The target is a bacterial mRNA interferase.

Target sequence: MINFPLRSEIWIVNWNPSRGSEQAGKRPALIIQNNIGNEKAATTIVAAISTPVKNYPMNVILEPPEGGLHERSMVKTSQILTISKERLEKRLGIISSEKMAEVNAAIKLSLDLT

Starting binder, a nanobody numbered sequentially along its chain: QVQLQESGGGLVQAGGSLRLSCAASEHIPDILLVGWFRQAPGKEREFVAAIHRFDGDTYYADSVKGRFTISRDNAKRTQYLQMSSLKPEDTAVYYCAATTDDSRYKRTEGVSYWGQGTQVTVSS

Folding the sequences together gives this model.
């Protein structure tokens, strides 16, 4: 039985209470930390997910039912956050390898990596 | 300005069914839950049902659980309340509601956007 999040999974994250953060409420996020870190650390690394407002190259659109999402959503690779695993509430699902490849490319763009 | 517009209210005999609809005039990025409250004459507005925008989880007041079903068509930005086995006690103005804070979604003070209300009358 796996007791830690896996890279490519979408989870509902409890951002409450937030402090100095623009995130509030229980909102989806994509696990982007490698699975060694996901298993061993008390924290994980996520990219925030929201509904689409503007479509920048560093954003990846997810269409329902991708990742267990019920609404058309956007992975914001410009909003990468380290969070306590205790903030993870509910696993919604996992995105396809093809979609995760788009996310990987978007992360490289957001962080100016080759 | 965001406007929530209800439709589908009316008069129905006890035991009957109605479906309420609520559409948003525009996309609201920060909304987490959408749902319904109701207010009977002389009473405070009370929570009825809600659905979480991203995970699809549904929440119901005890008084309607098993009889009412909330659903959402995300492409149309429209939520529905299917009301079945209606009782005279269900008579109220039903208000569409949208919240940005899932810690207070059952309270009127936690609602960010209200509709105008639609009357549901259940005759005995």
């Amino acid at each position: 039985m796996i007791n830690f999040p896996l890279r490519s999974e979408i989870w509902i994250v409890n951002w409450n209470p937030s402090r100095g953060s623009e995130q509030a409420g229980k909102r989806p996020a994509l696990i982007i930390q490698n699975n060694i870190g996901n298993e061993k650390a008390a924290t994980t690394i996520v990219a925030a997910i929201s509904t689409p407002v503007k479509n920048y190259p560093m954003n990846v659109i997810l269409e329902p039912p991708e990742g267990g999402l019920h609404e058309r959503s956007m992975v914001k690779t410009s909003q990468i956050l380290t969070i306590s695993k205790e903030r993870l509430e509910k696993r919604l699902g996992i995105i396809s390898s093809e979609k995760m490849a788009e996310v990987n490319a978007a992360i490289k763009l957001s962080l100016d990596l080759t | 300005q965001v406007q929530l517009q209800e439709s589908g209210g009316g008069l129905v005999q006890a035991g009957g069914s109605l479906r309420l609809s609520c559409a948003a005039s525009e996309h609201i990025p920060d909304i987490l839950l959408v749902g319904w409250f109701r207010q009977a004459p002389g009473k405070e507005r009370e929570f009825v049902a809600a659905i979480h925008r991203f995970d699809g989880d549904t929440y119901y007041a005890d008084s309607v659980k098993g009889r009412f079903t909330i659903s959402r068509d995300n492409a149309k930005r429209t939520q529905y309340l299917q009301m079945s086995s209606l009782k005279p006690e269900d008579t109220a103005v039903y208000y569409c509601a949208a919240t940005t804070d899932d810690s207070r979604y059952k309270r009127t003070e936690g609602v960010s956007y209200w509709g105008q209300g639609t009357q549901v009358t259940v005759s005995s």

All structures and binding changes here were predicted by computation, not observed in experiments.

Round 1 made L32→A + H52→Y + F54→I. The binder's L32 (CDR1) lay against target G25 and R27. In CDR2, H52 hydrogen-bonded to the backbone of target K26, while F54 covered target P28, S50 and T51 and shared a backbone hydrogen bond with target H70. In this mutant, predicted binding was greatly diminished. No reliable pose emerged. Shrinking two hydrophobic side chains probably cost packing, though the three edits could not be separated.

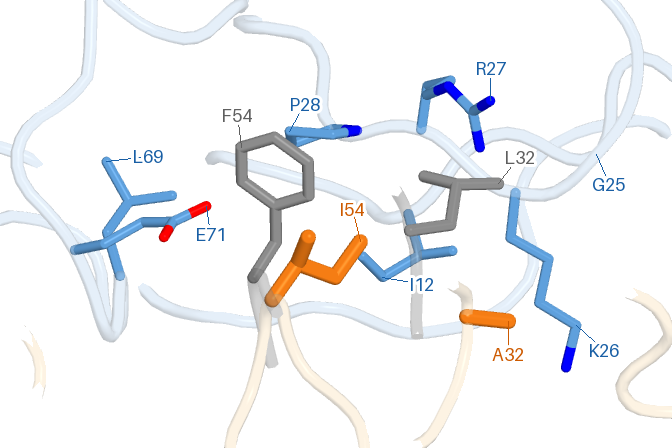
F54→I and L32→A near target G25, R27 and P28, with old side chains gray, new ones orange and target residues blue. Here and below, any dashes link polar atoms that lie close in one sampled model; a bond that most other predictions lack is treated as absent in the text.

Round 2 made D55→L in CDR2. The aspartate touched target I12 and L92, and its backbone hydrogen-bonded to target H70. The predicted effect was much weaker binding. The variant could not be placed with confidence. Leucine might seem suited to those hydrophobic neighbors, but aspartate may have supported the loop's turn or complemented nearby target lysines.

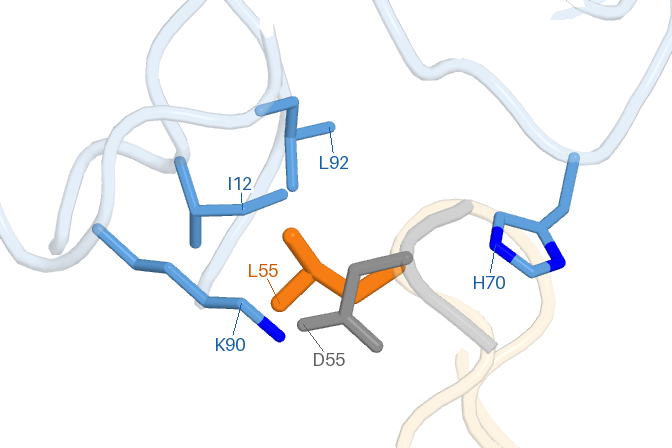
D55→L, overlaid on the earlier pose, near target I12, H70 and L92.

Round 3 made F54→M, replacing the ring that covered target P28, S50 and T51. The modelled bond with the target was far weaker than in the best design so far. The pose became uncertain. Since this edit stood alone, it suggested that a flexible hydrophobic chain could not replace a broad, rigid ring here.

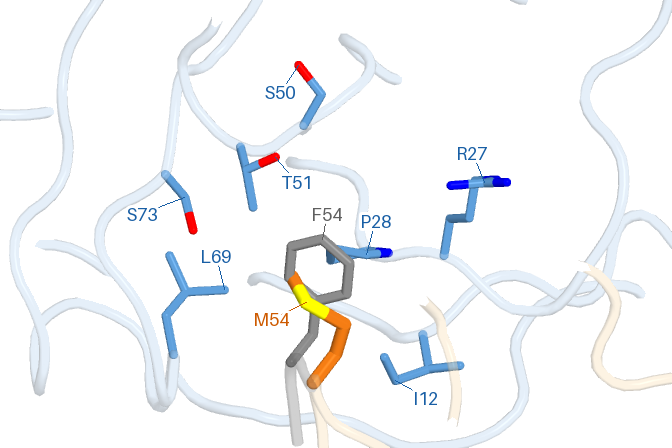
F54→M near target P28, S50 and T51.

Round 4 made L32→P + G56→N + D102→R. L32 rested on target G25 and R27, and G56 (CDR2) grazed target H70. D102 (CDR3) lay against target G25 and K26, hydrogen-bonding to N16 and the K26 backbone. Expected binding was far worse than that of the best design so far. No dependable complex was modelled. Proline may have distorted CDR1, and arginine would have brought positive charge toward target K26.

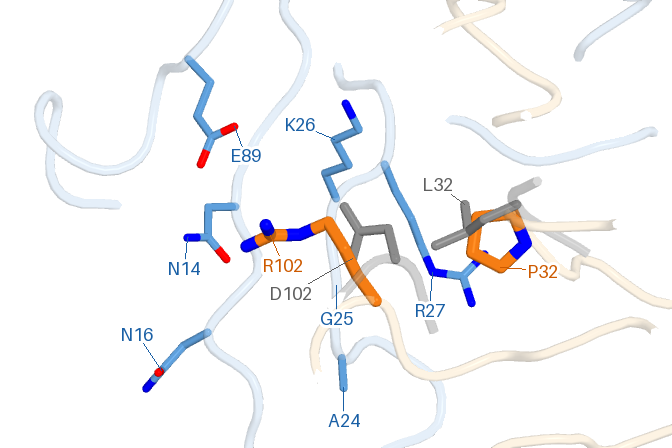
D102→R and L32→P near target N16, G25, K26 and R27.

Round 5 made R53→S + F54→S. R53 (CDR2) touched target T51 and formed a salt bridge with E71, beside the F54 ring on target P28. For this mutant, computed binding fell sharply. Its placement was unresolved, plausibly because two small serines could supply neither the charge pair nor the ring's surface.

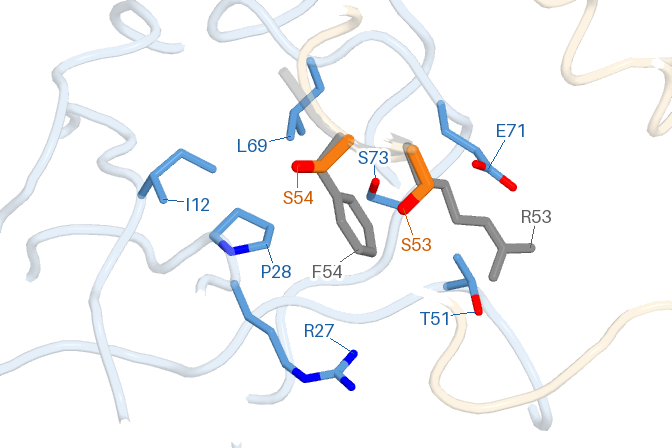
F54→S and R53→S, overlaid on the earlier pose, near target P28, T51 and E71.

Round 6 made P29→R + D30→S + L32→R, all in CDR1. P29 touched target V53, the backbones of P29 and D30 hydrogen-bonded to target T51 and R27 respectively, and L32 covered target G25 and R27. The expected effect was much weaker binding. No convincing pose remained. The loop had become more positive beside target K26 and R27, so repulsion was one possible cause.

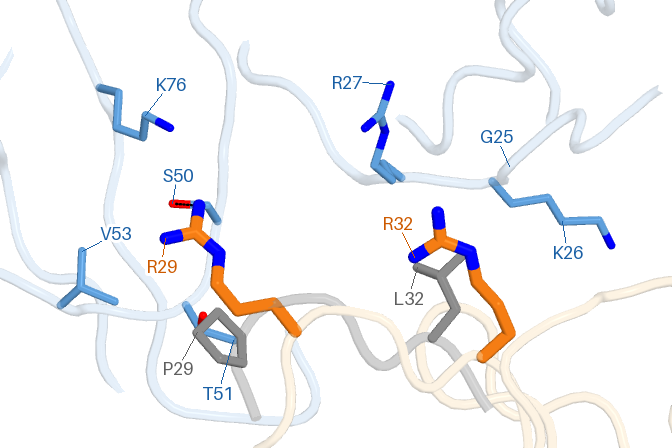
L32→R and P29→R near target K26, R27, T51 and V53.

Round 7 made P29→I + D57→L + D102→T. P29 contacted target T51 and V53, D57 (CDR2) formed a salt bridge with target K90, and D102 met target N16, G25 and K26. This variant's modelled bond was weaker than in the best design so far. I29 kept only target V53, L57 had no lasting contact, and T102 only touched target K26. The lost salt bridge and hydrogen bonds probably contributed together.

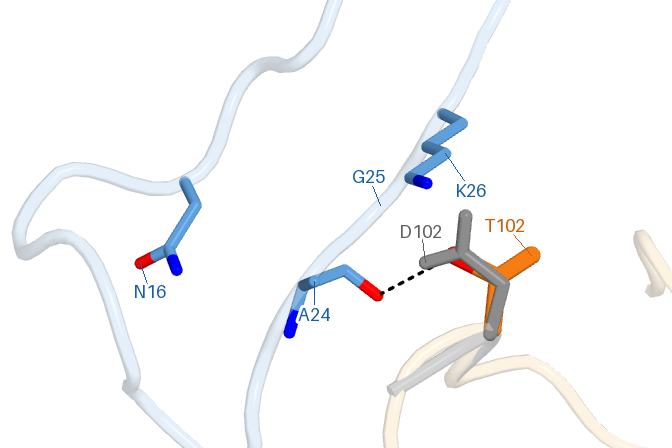
D102→T near target N16, G25 and K26.

Round 8 made P29→N + R53→K + F54→Y. P29 met target T51 and V53, R53 met T51 and E71, and F54 met P28, S50, T51 and H70. Predicted binding was worse than that of the best design so far. N29 kept both partners and K53 kept the salt bridge, but Y54 touched only target P28. The binder's N74 gained packing against target H70, while D55 lost H70 and L92, and H27 lost a hydrogen bond to the target P52 backbone. Tyrosine's hydroxyl may have displaced CDR2, though the other edits could also have done so.

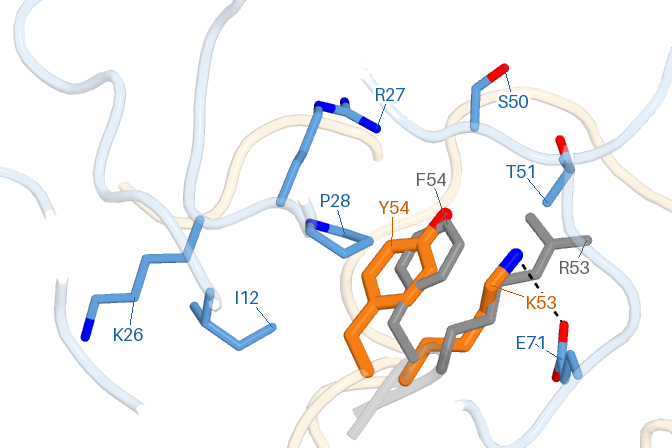
F54→Y and R53→K near target P28, T51 and E71.

Round 9 made L32→V + F54→I + D57→N. The old residues supplied packing on target G25 and R27, the ring on target P28, and the salt bridge to target K90, respectively. In the mutant, expected binding was severely diminished. No pose could be trusted. These seemingly mild edits removed bulk and a charge, which probably weakened several anchors at once.

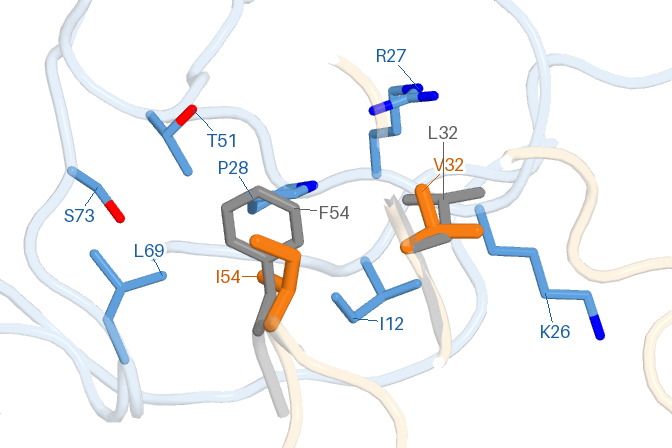
F54→I and L32→V, overlaid on the earlier pose, near target R27, P28 and T51.

Round 10 made D30→T + L32→F. The D30 backbone hydrogen-bonded to target R27, and L32 sat against target G25 and R27. The modelled effect was far weaker binding. The binder had no well-defined position. As both smaller and larger replacements had now fared poorly, position 32 may have needed leucine's shape, although it was never edited alone.

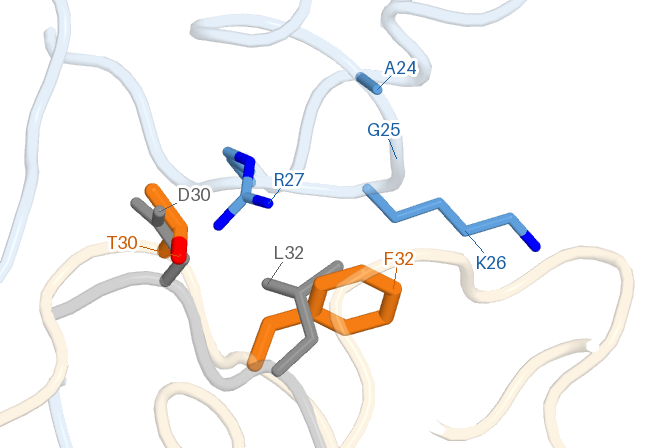
L32→F and D30→T near target G25 and R27.

Round 11 made G56→M, where glycine only brushed target H70. The computed bond was stronger than in the best design so far, and the edit was carried forward. M56 lay against target H70, probably adding surface that glycine could not offer. The binder's H52 and F54 gained packing on target K26 and R27 respectively, and R53 gained a hydrogen bond to T51. In exchange, H27 and P29 each lost a hydrogen bond, and R53 lost packing on target E71.

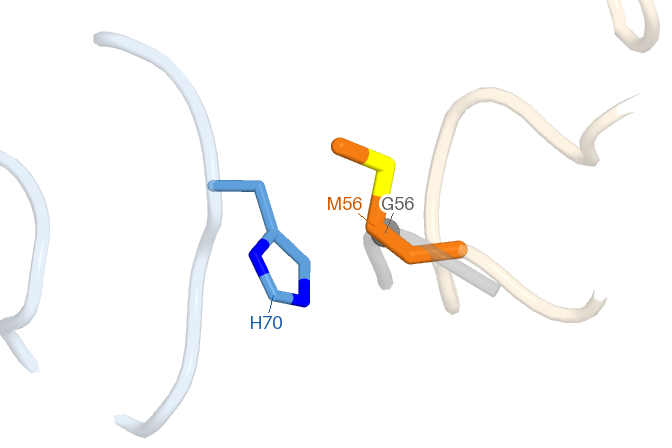
G56→M beside target H70.

Round 12 made L32→R + H52→M + F54→L. At this stage L32 touched target R27, H52 touched and hydrogen-bonded to target K26, and F54 covered target R27 and P28. Predicted binding was much worse than that of the best design so far. The pose was indeterminate. Losing two rings and placing arginine beside target R27 could each have hurt.

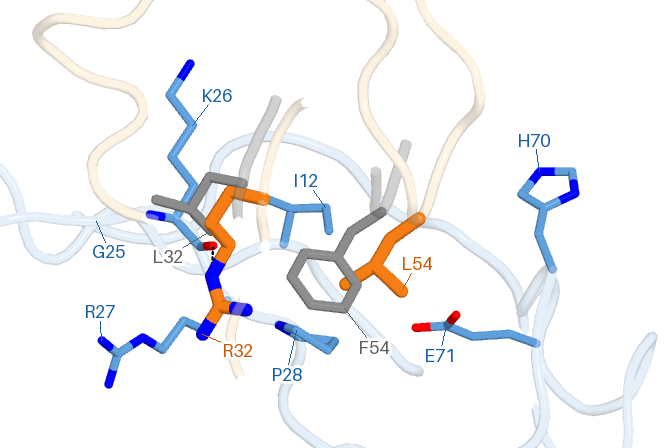
F54→L and L32→R near target K26, R27 and P28.

Round 13 made F54→W + R107→D. F54 lay on target R27 and P28, while R107 (CDR3) had no persistent target contact. In this mutant, modelled binding was enhanced, and both edits were kept. W54 spread across target P28, S50, T51, L69 and E71, although R53 lost its hydrogen bond to T51. D107 stayed out of contact. The larger ring plausibly filled the site better, but the charge reversal may also have helped.

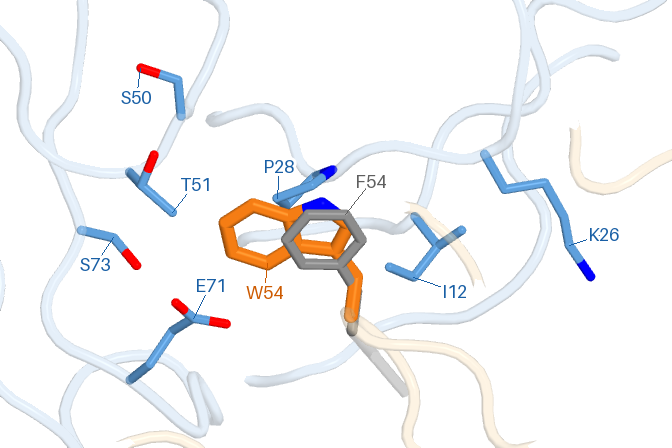
F54→W near target P28, S50, T51 and E71.

Round 14 made H27→D + V34→T + Y105→L. H27 (CDR1) touched and hydrogen-bonded to target T51, whereas V34 (CDR1) and Y105 (CDR3) had no regular partner on the target. The expected effect was stronger binding, and all three edits were retained. D27 kept the T51 contacts but approached the like-charged target E71, T34 and L105 made no lasting contact, and W54 lost target L69. These contacts did not explain the gain.

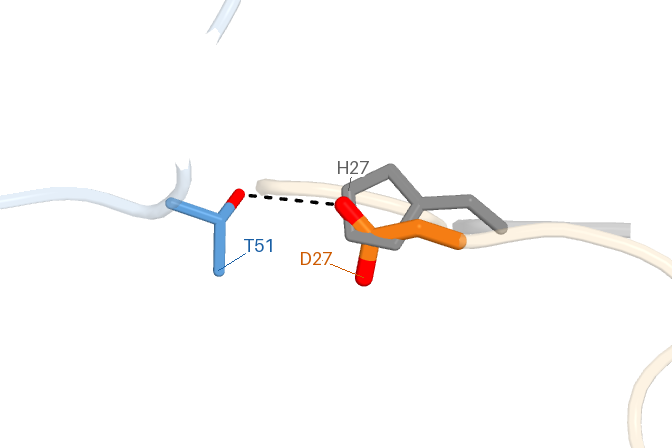
H27→D beside target T51.

Round 15 made L33→A + T108→P, in CDR1 and CDR3 respectively. Neither old residue consistently touched the target. The variant's predicted bond was stronger than in the best design so far, so both edits were adopted. The new residues also stayed clear of the target, but framework residue N74 regained a hydrogen bond to the target H70 backbone. Any benefit was probably indirect, perhaps through loop shape or rigidity.

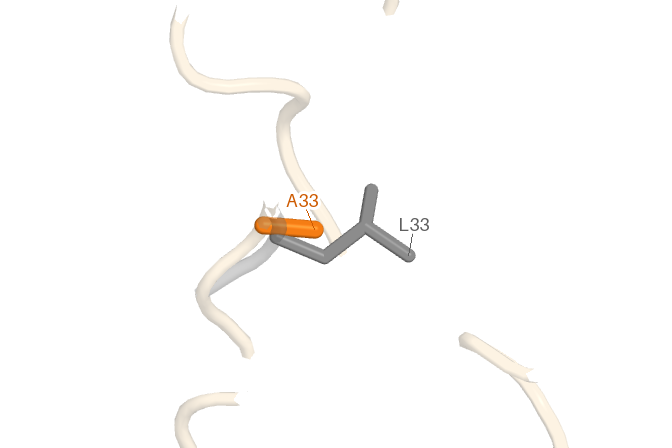
L33→A, with no target residue close enough to be drawn.

Round 16 made D30→N + S103→N. D30 now only skimmed target R27, as S103 (CDR3) did target N16. Computed binding was about on par with that of the best design so far, and the edits were not kept. Both asparagines remained marginal contacts, while D102 lost its hydrogen bond to target N16. Their peripheral location may explain the tolerance.

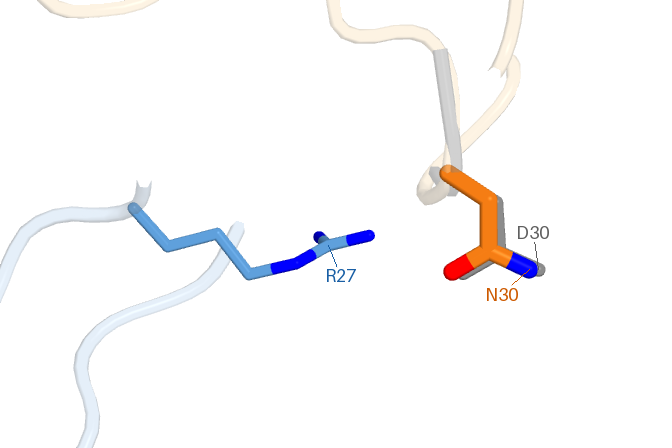
D30→N beside target R27.

The best design overall came from round 15 and carried H27→D + L33→A + V34→T + F54→W + G56→M + Y105→L + R107→D + T108→P. Its predicted binding was far better than at the start, with a confidently modelled interface.

Final sequence: QVQLQESGGGLVQAGGSLRLSCAASEDIPDILATGWFRQAPGKEREFVAAIHRWDMDTYYADSVKGRFTISRDNAKRTQYLQMSSLKPEDTAVYYCAATTDDSRLKDPEGVSYWGQGTQVTVSS

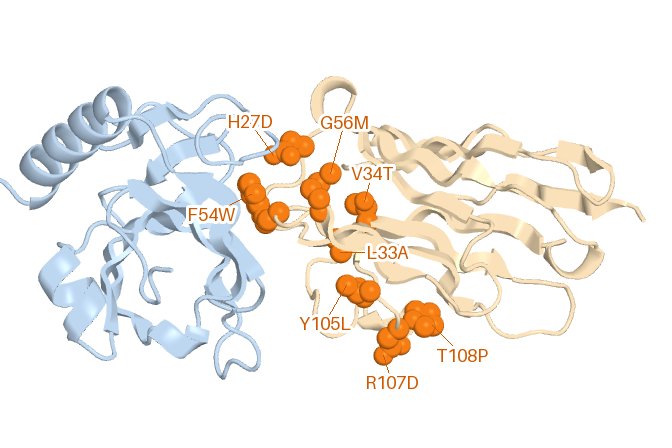
The final complex, with the target pale blue, the binder pale orange and side chains that differ from the start as orange spheres.

For this target, the predictions favored an interface centered on CDR2. Binder position 54 did best with a large aromatic ring, tryptophan, over target P28, S50, T51 and E71, and position 56 with methionine against target H70. Charges were paired around them: R53 with target E71, D57 with target K90, and D55 with target K26 in the final model, where it also touched I12. The binder's L32, H52 and D102 held the target's G25 to R27 stretch, with D102 also bonding to N16, while N74 reached target H70 and E71.

The predictions argued most directly against methionine at binder position 54 and leucine at 55. Combined edits also cautioned against other nonaromatic residues at 54, replacing L32, removing the aspartates at 57 and 102, and adding positive charge near target K26 and R27.